Biochemist: The target is a DUF86 domain-containing protein from Planctomycetota: MPRDRSDFKYVWDMLEAAKVVTSLTATKTLAEYEADIALRYAVERGVEIIGEAARGVSDDFREKHHNIPWSAIIATRHIIAHEYGDLQHDKLWRIATTHIPSLMTQLEAIIATNPPPRSN

The starting binder is a nanobody: QVQLQESGGGLVQPGGSLRLSCAASGDTKNIQRIGWYRQAPGHQRELVAVKAKRGPPKYTESVKGRFTISRDNARKMVYLQMNSLKPEDTAVYYCNAEYEDVINGVWVKYDYWGQGTQVTVSS

Where do they meet?

Structural biologist: Along target helices and a connecting loop. Numbering each chain sequentially, without an antibody scheme, binder R33 in CDR1 and R54 and K58 in CDR2 face the target's acidic D59, D60 and E63. CDR3 follows the target's H66 to S71 stretch and sets its own W107 among hydrophobic helix residues. All structures and binding outcomes here are predictions, with no measurements behind them.

Biochemist: How does the first trial, N104D, change binding?

Structural biologist: It boosts predicted binding and gives us our working design. This CDR3 position keeps its backbone hydrogen bond to target R94, while binder V102 loses target A75. Those contacts don't explain the gain, though the negative charge may suit the target's nearby K91 and R94.

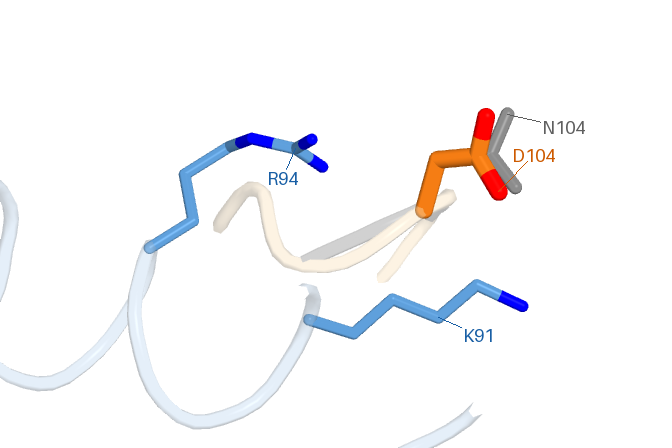
N104D beside target K91 and R94, with the old side chain gray, the new orange and target residues blue. Only one of the repeated predictions is pictured each time, with dashes for its possible hydrogen bonds; only those that persist from model to model count as bonds in the text.

Biochemist: Which direction does binding move with V102M?

Structural biologist: Nowhere much in the prediction, so valine stays. In CDR3, methionine keeps target I79 and trades A72 for I95, apparently an even hydrophobic exchange.

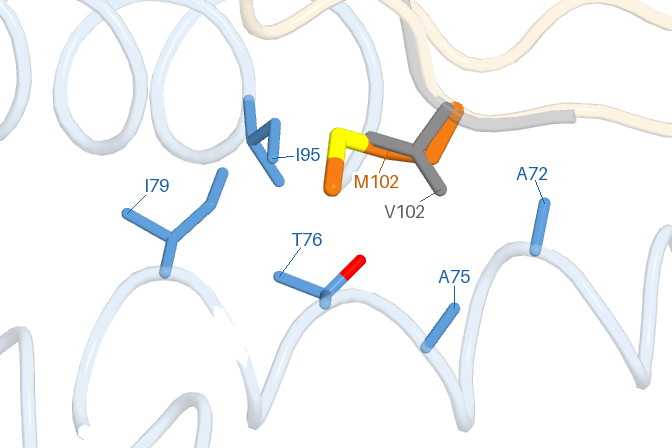
V102M with target A72, I79 and I95.

Biochemist: Is the binder worse than the working design after V102L+I103R?

Structural biologist: No, it is predicted to bind better, and both substitutions are kept. Leucine lies against target A75 and T76 instead of A72 and I79, and binder W107 gains target P69. Neither residue at 103 makes a lasting contact, but the two effects can't be separated.

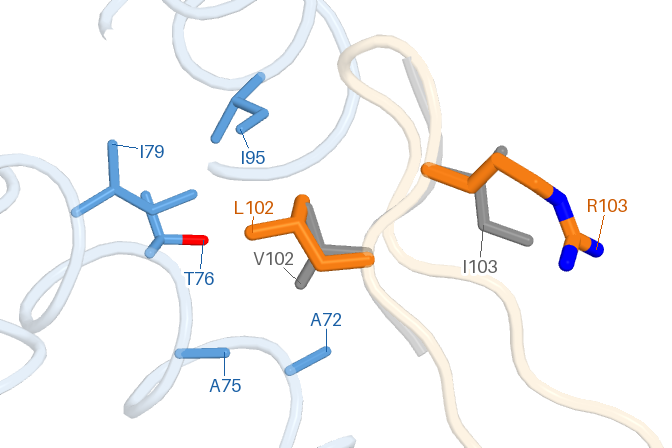
V102L+I103R with target A72, A75, T76 and I79.

Biochemist: Does it attach better after R54H+V106L?

Structural biologist: No, less well by prediction. Leucine in CDR3 settles against target R94, but histidine loses arginine's salt bridge to target D59, which probably outweighs the added packing.

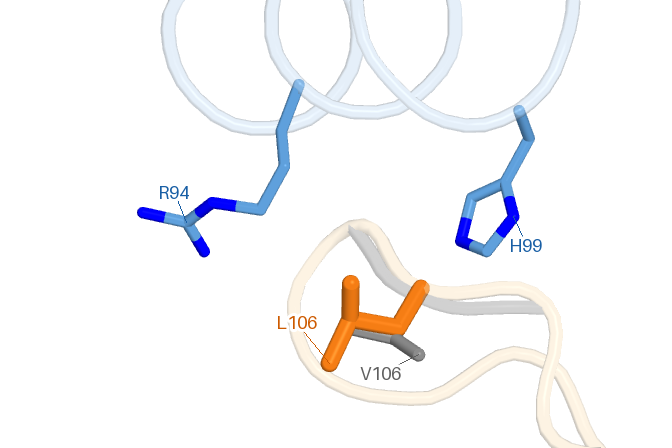
V106L with target R94 and H99.

Biochemist: Is binding better after E100S, or not?

Structural biologist: It's predicted to be far worse. This CDR3 glutamate rests on target P69 and S71 and hydrogen-bonds to the backbone of S71 and A72. Serine, presumably too short, keeps only P69. A new salt bridge from binder D104 to target K91 doesn't compensate.

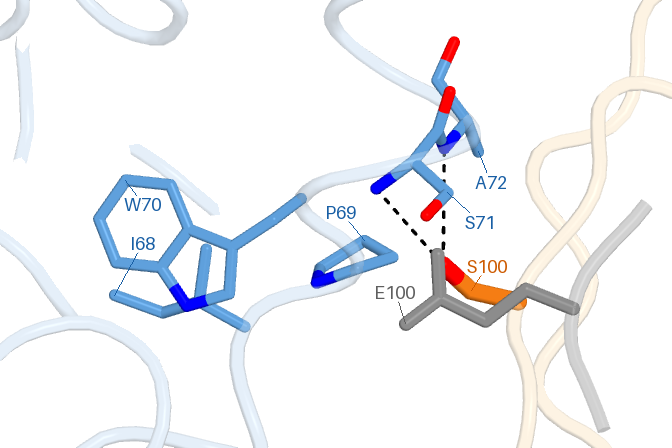
E100S with target P69, S71 and A72.

Biochemist: What does R33P+D104P do to binding?

Structural biologist: It severely erodes predicted binding. Beforehand, binder R33 pairs with target E63 and leans on H66, while binder D104 meets target K91 and R94. The variant can't be placed reliably, so its contacts are unknown. Proline removes both charges and may distort either loop.

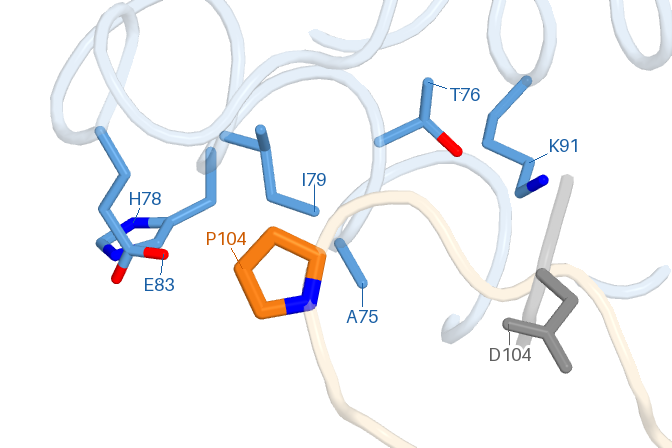
D104P, overlaid on the earlier design's pose, with target I79, E83 and K91.

Biochemist: Which way does binding go with E98F?

Structural biologist: Sharply downward in the model. This CDR3 glutamate hydrogen-bonds to target H66, which phenylalanine only grazes. Binder K109 also shifts its hydrogen bond from the backbone of target H66 to that of N67. The histidine seems to need a polar partner.

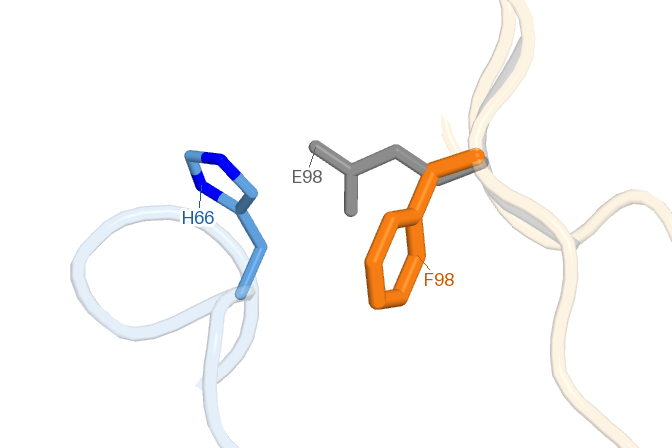
E98F with target H66.

Biochemist: Does R54N+D101F make a worse binder?

Structural biologist: Yes, it is expected to bind worse. Asparagine gives up the salt bridge to target D59, while CDR3 position 101 hardly reaches target A72 either way. The lost charge is a plausible cause, though it isn't isolated.

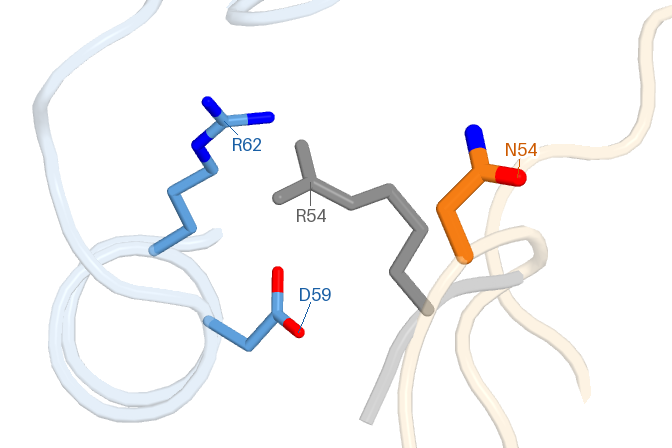
R54N with target D59 and R62.

Biochemist: Does the binder attach better with G55L+V108I?

Structural biologist: No, about as before in the prediction, so neither is kept. Leucine in CDR2 covers target D59, D60 and E63, where glycine only brushes D59. CDR3 position 108 has no stable partner before or after.

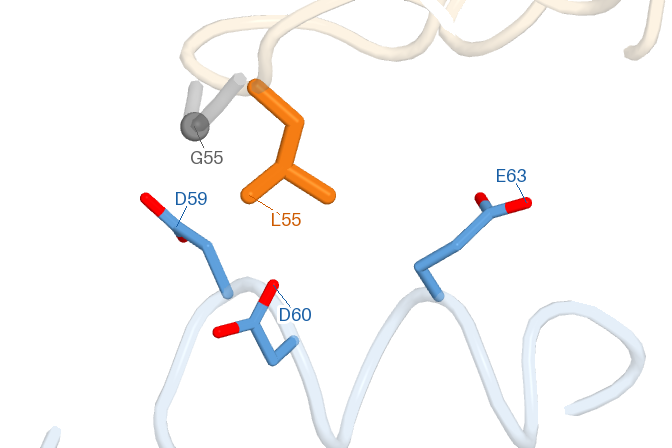
G55L with target D59, D60 and E63.

Biochemist: Is binding better after G55V+G105L, or not?

Structural biologist: Better, yes, as computed, and both join the working design. Valine rests against target D59 and E63. Leucine in CDR3 fits against target T76, K91 and I95, where glycine offers almost no contact. Binder Q32 also gains a hydrogen bond to target S71, and binder L102 repacks. Filling space may help at either site.

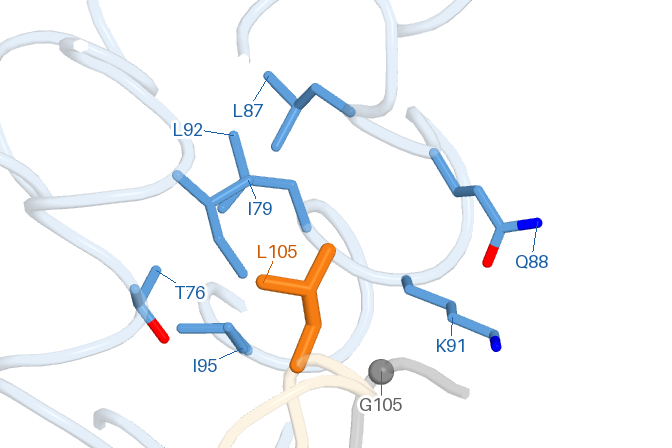
G105L with target T76, K91 and I95.

Biochemist: How does A52S+R103Y change binding?

Structural biologist: It greatly weakens modelled binding. In the current working design, R103 lies on target I79 and forms a salt bridge with E83; tyrosine holds neither. Serine in CDR2 gains a hydrogen bond to target E63, but binder Q32 and E100 lose theirs to target S71 and A72, respectively. These losses probably dominate.

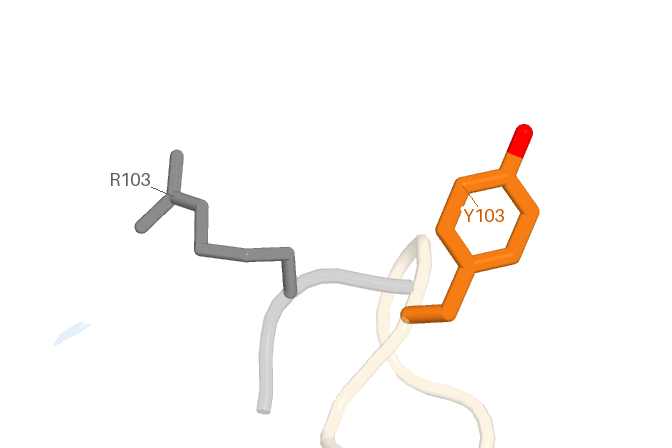
R103Y, with the old binder overlaid on the new pose and no target residue close enough to draw.

Biochemist: Where does binding move with V55L+V108I?

Structural biologist: It stays about flat in the prediction. Leucine adds target D60 to D59 and E63, and isoleucine makes fuller contact with target H99, but neither is carried forward.

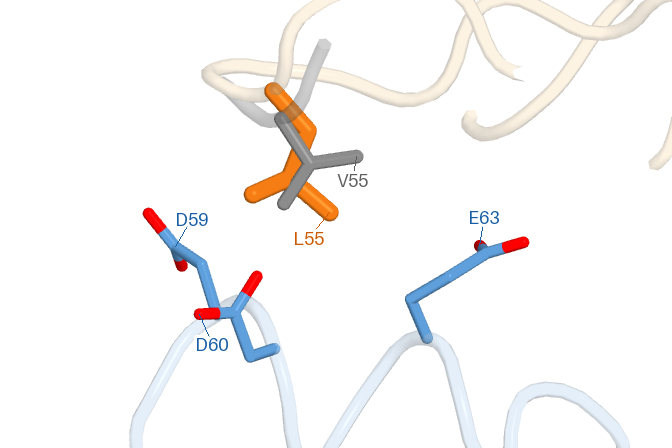
V55L with target D59, D60 and E63.

Biochemist: Is the binder worse after V108I alone?

Structural biologist: No, it is predicted to bind about the same, so valine remains. Valine skims target P69 and H99, whereas isoleucine presses on H99, a contact that seems to add little.

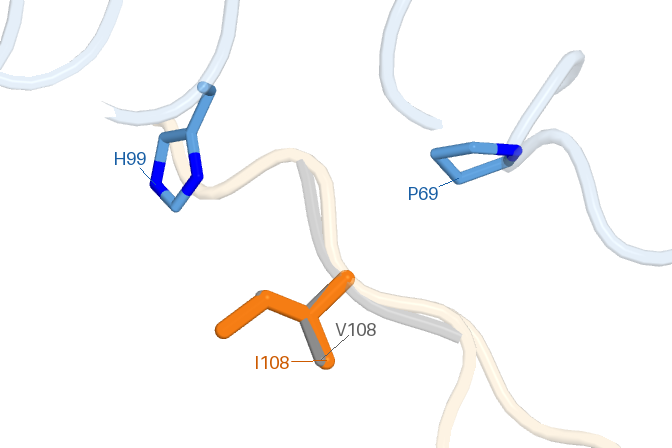
V108I with target P69 and H99.

Biochemist: Does it attach better after R33H+D101N?

Structural biologist: No, the modelled attachment is weaker. Histidine keeps target H66 but replaces the salt bridge to E63 with a hydrogen bond, perhaps a poorer match for that acid. Binder position 101 stays marginal to target A72, though losing its charge could also matter.

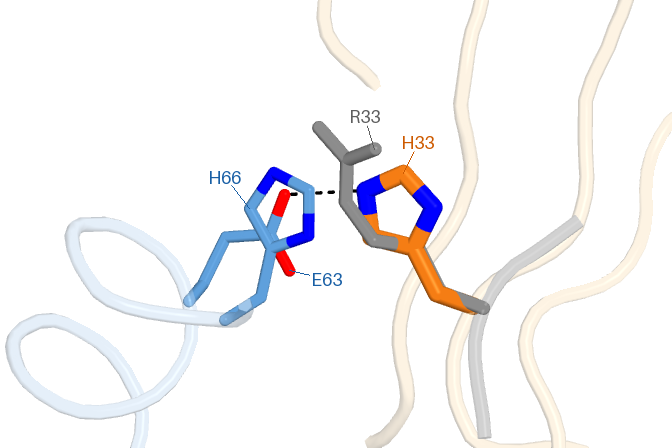
R33H with target E63 and H66.

Biochemist: Is binding better with D101Y+L105V, or not?

Structural biologist: It's predicted to be worse. Valine keeps target K91 and I95 and exchanges T76 for I79 and L92, while tyrosine, like aspartate, scarcely meets target A72. The contacts offer no clear explanation.

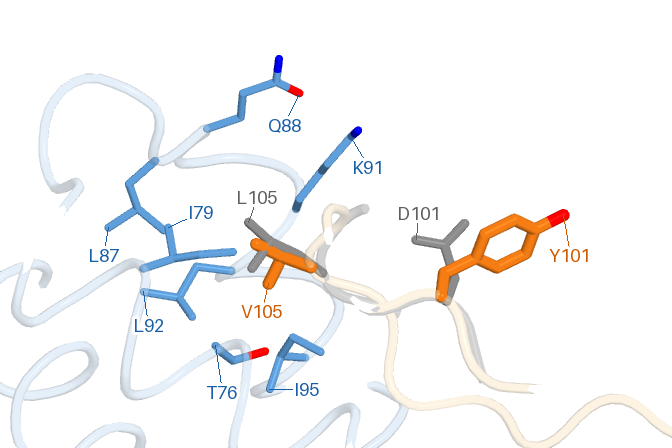
D101Y+L105V with target T76, I79, K91, L92 and I95.

Biochemist: What does K58S do to binding?

Structural biologist: It leaves predicted binding about as is, and lysine stays. Serine drops lysine's contact with target E63, suggesting that contact is dispensable.

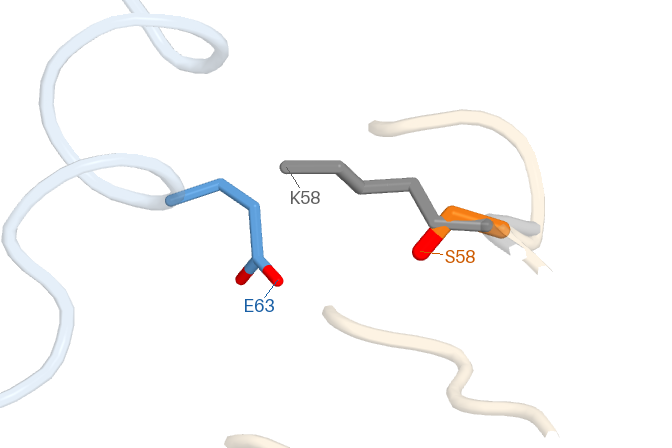
K58S with target E63.

Biochemist: Which direction does binding take with R54G+E100G?

Structural biologist: Steeply downward, by prediction. The glycines lose the salt bridge to target D59 and the hydrogen bonds to the target backbone at S71 and A72. Binder Q32, R33 and V55 shed contacts too, suggesting a wider loosening.

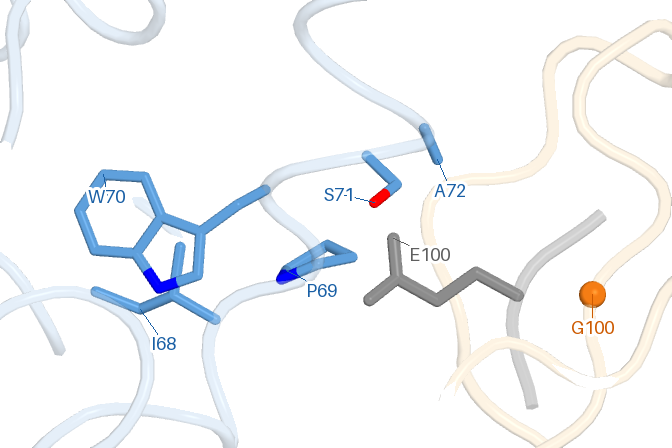
E100G with target P69, S71 and A72.

Biochemist: Which design is best overall?

Structural biologist: The one carrying G55V+V102L+I103R+N104D+G105L, with a confidently modelled interface and far better predicted binding than the start: QVQLQESGGGLVQPGGSLRLSCAASGDTKNIQRIGWYRQAPGHQRELVAVKAKRVPPKYTESVKGRFTISRDNARKMVYLQMNSLKPEDTAVYYCNAEYEDLRDLVWVKYDYWGQGTQVTVSS

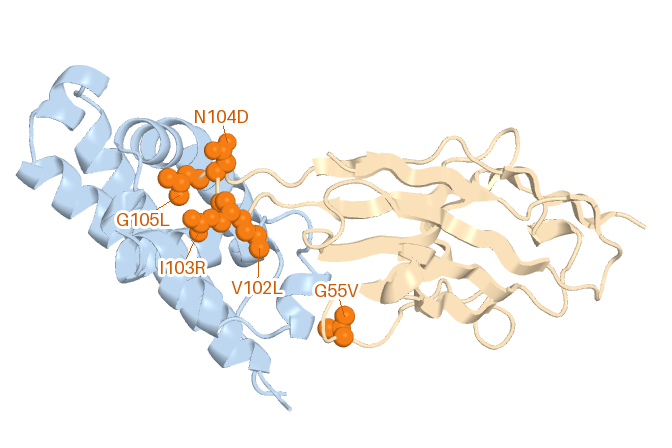
The final complex, with the target pale blue, the binder pale orange and side chains that differ from the start as orange spheres.

Biochemist: So what does this target want from a binder?

Structural biologist: The predictions most clearly favor glutamates at binder positions 98 and 100, hydrogen-bonding to target H66 and to the backbone of S71 and A72. They also favor complementary charges: binder R33, R54 and R103 against target E63, D59 and E83, respectively, and binder D104, which ends up paired with target K91. The case for the arginines rests on double substitutions.

For packing, they favor a set of aliphatic side chains at binder 55, 102 and 105. Binder W107 sits among target residues including I73, I95 and I100 and looks like an anchor, although no trial varies it.

They argue against shortening E100, making E98 aromatic, removing those salt bridges or putting prolines at binder 33 and 104 together. Binder D101 is prudent to keep, since every pair that replaces it fares worse. Binder positions 58 and 108 tolerate the changes tried, and extra contact alone doesn't guarantee better predicted binding.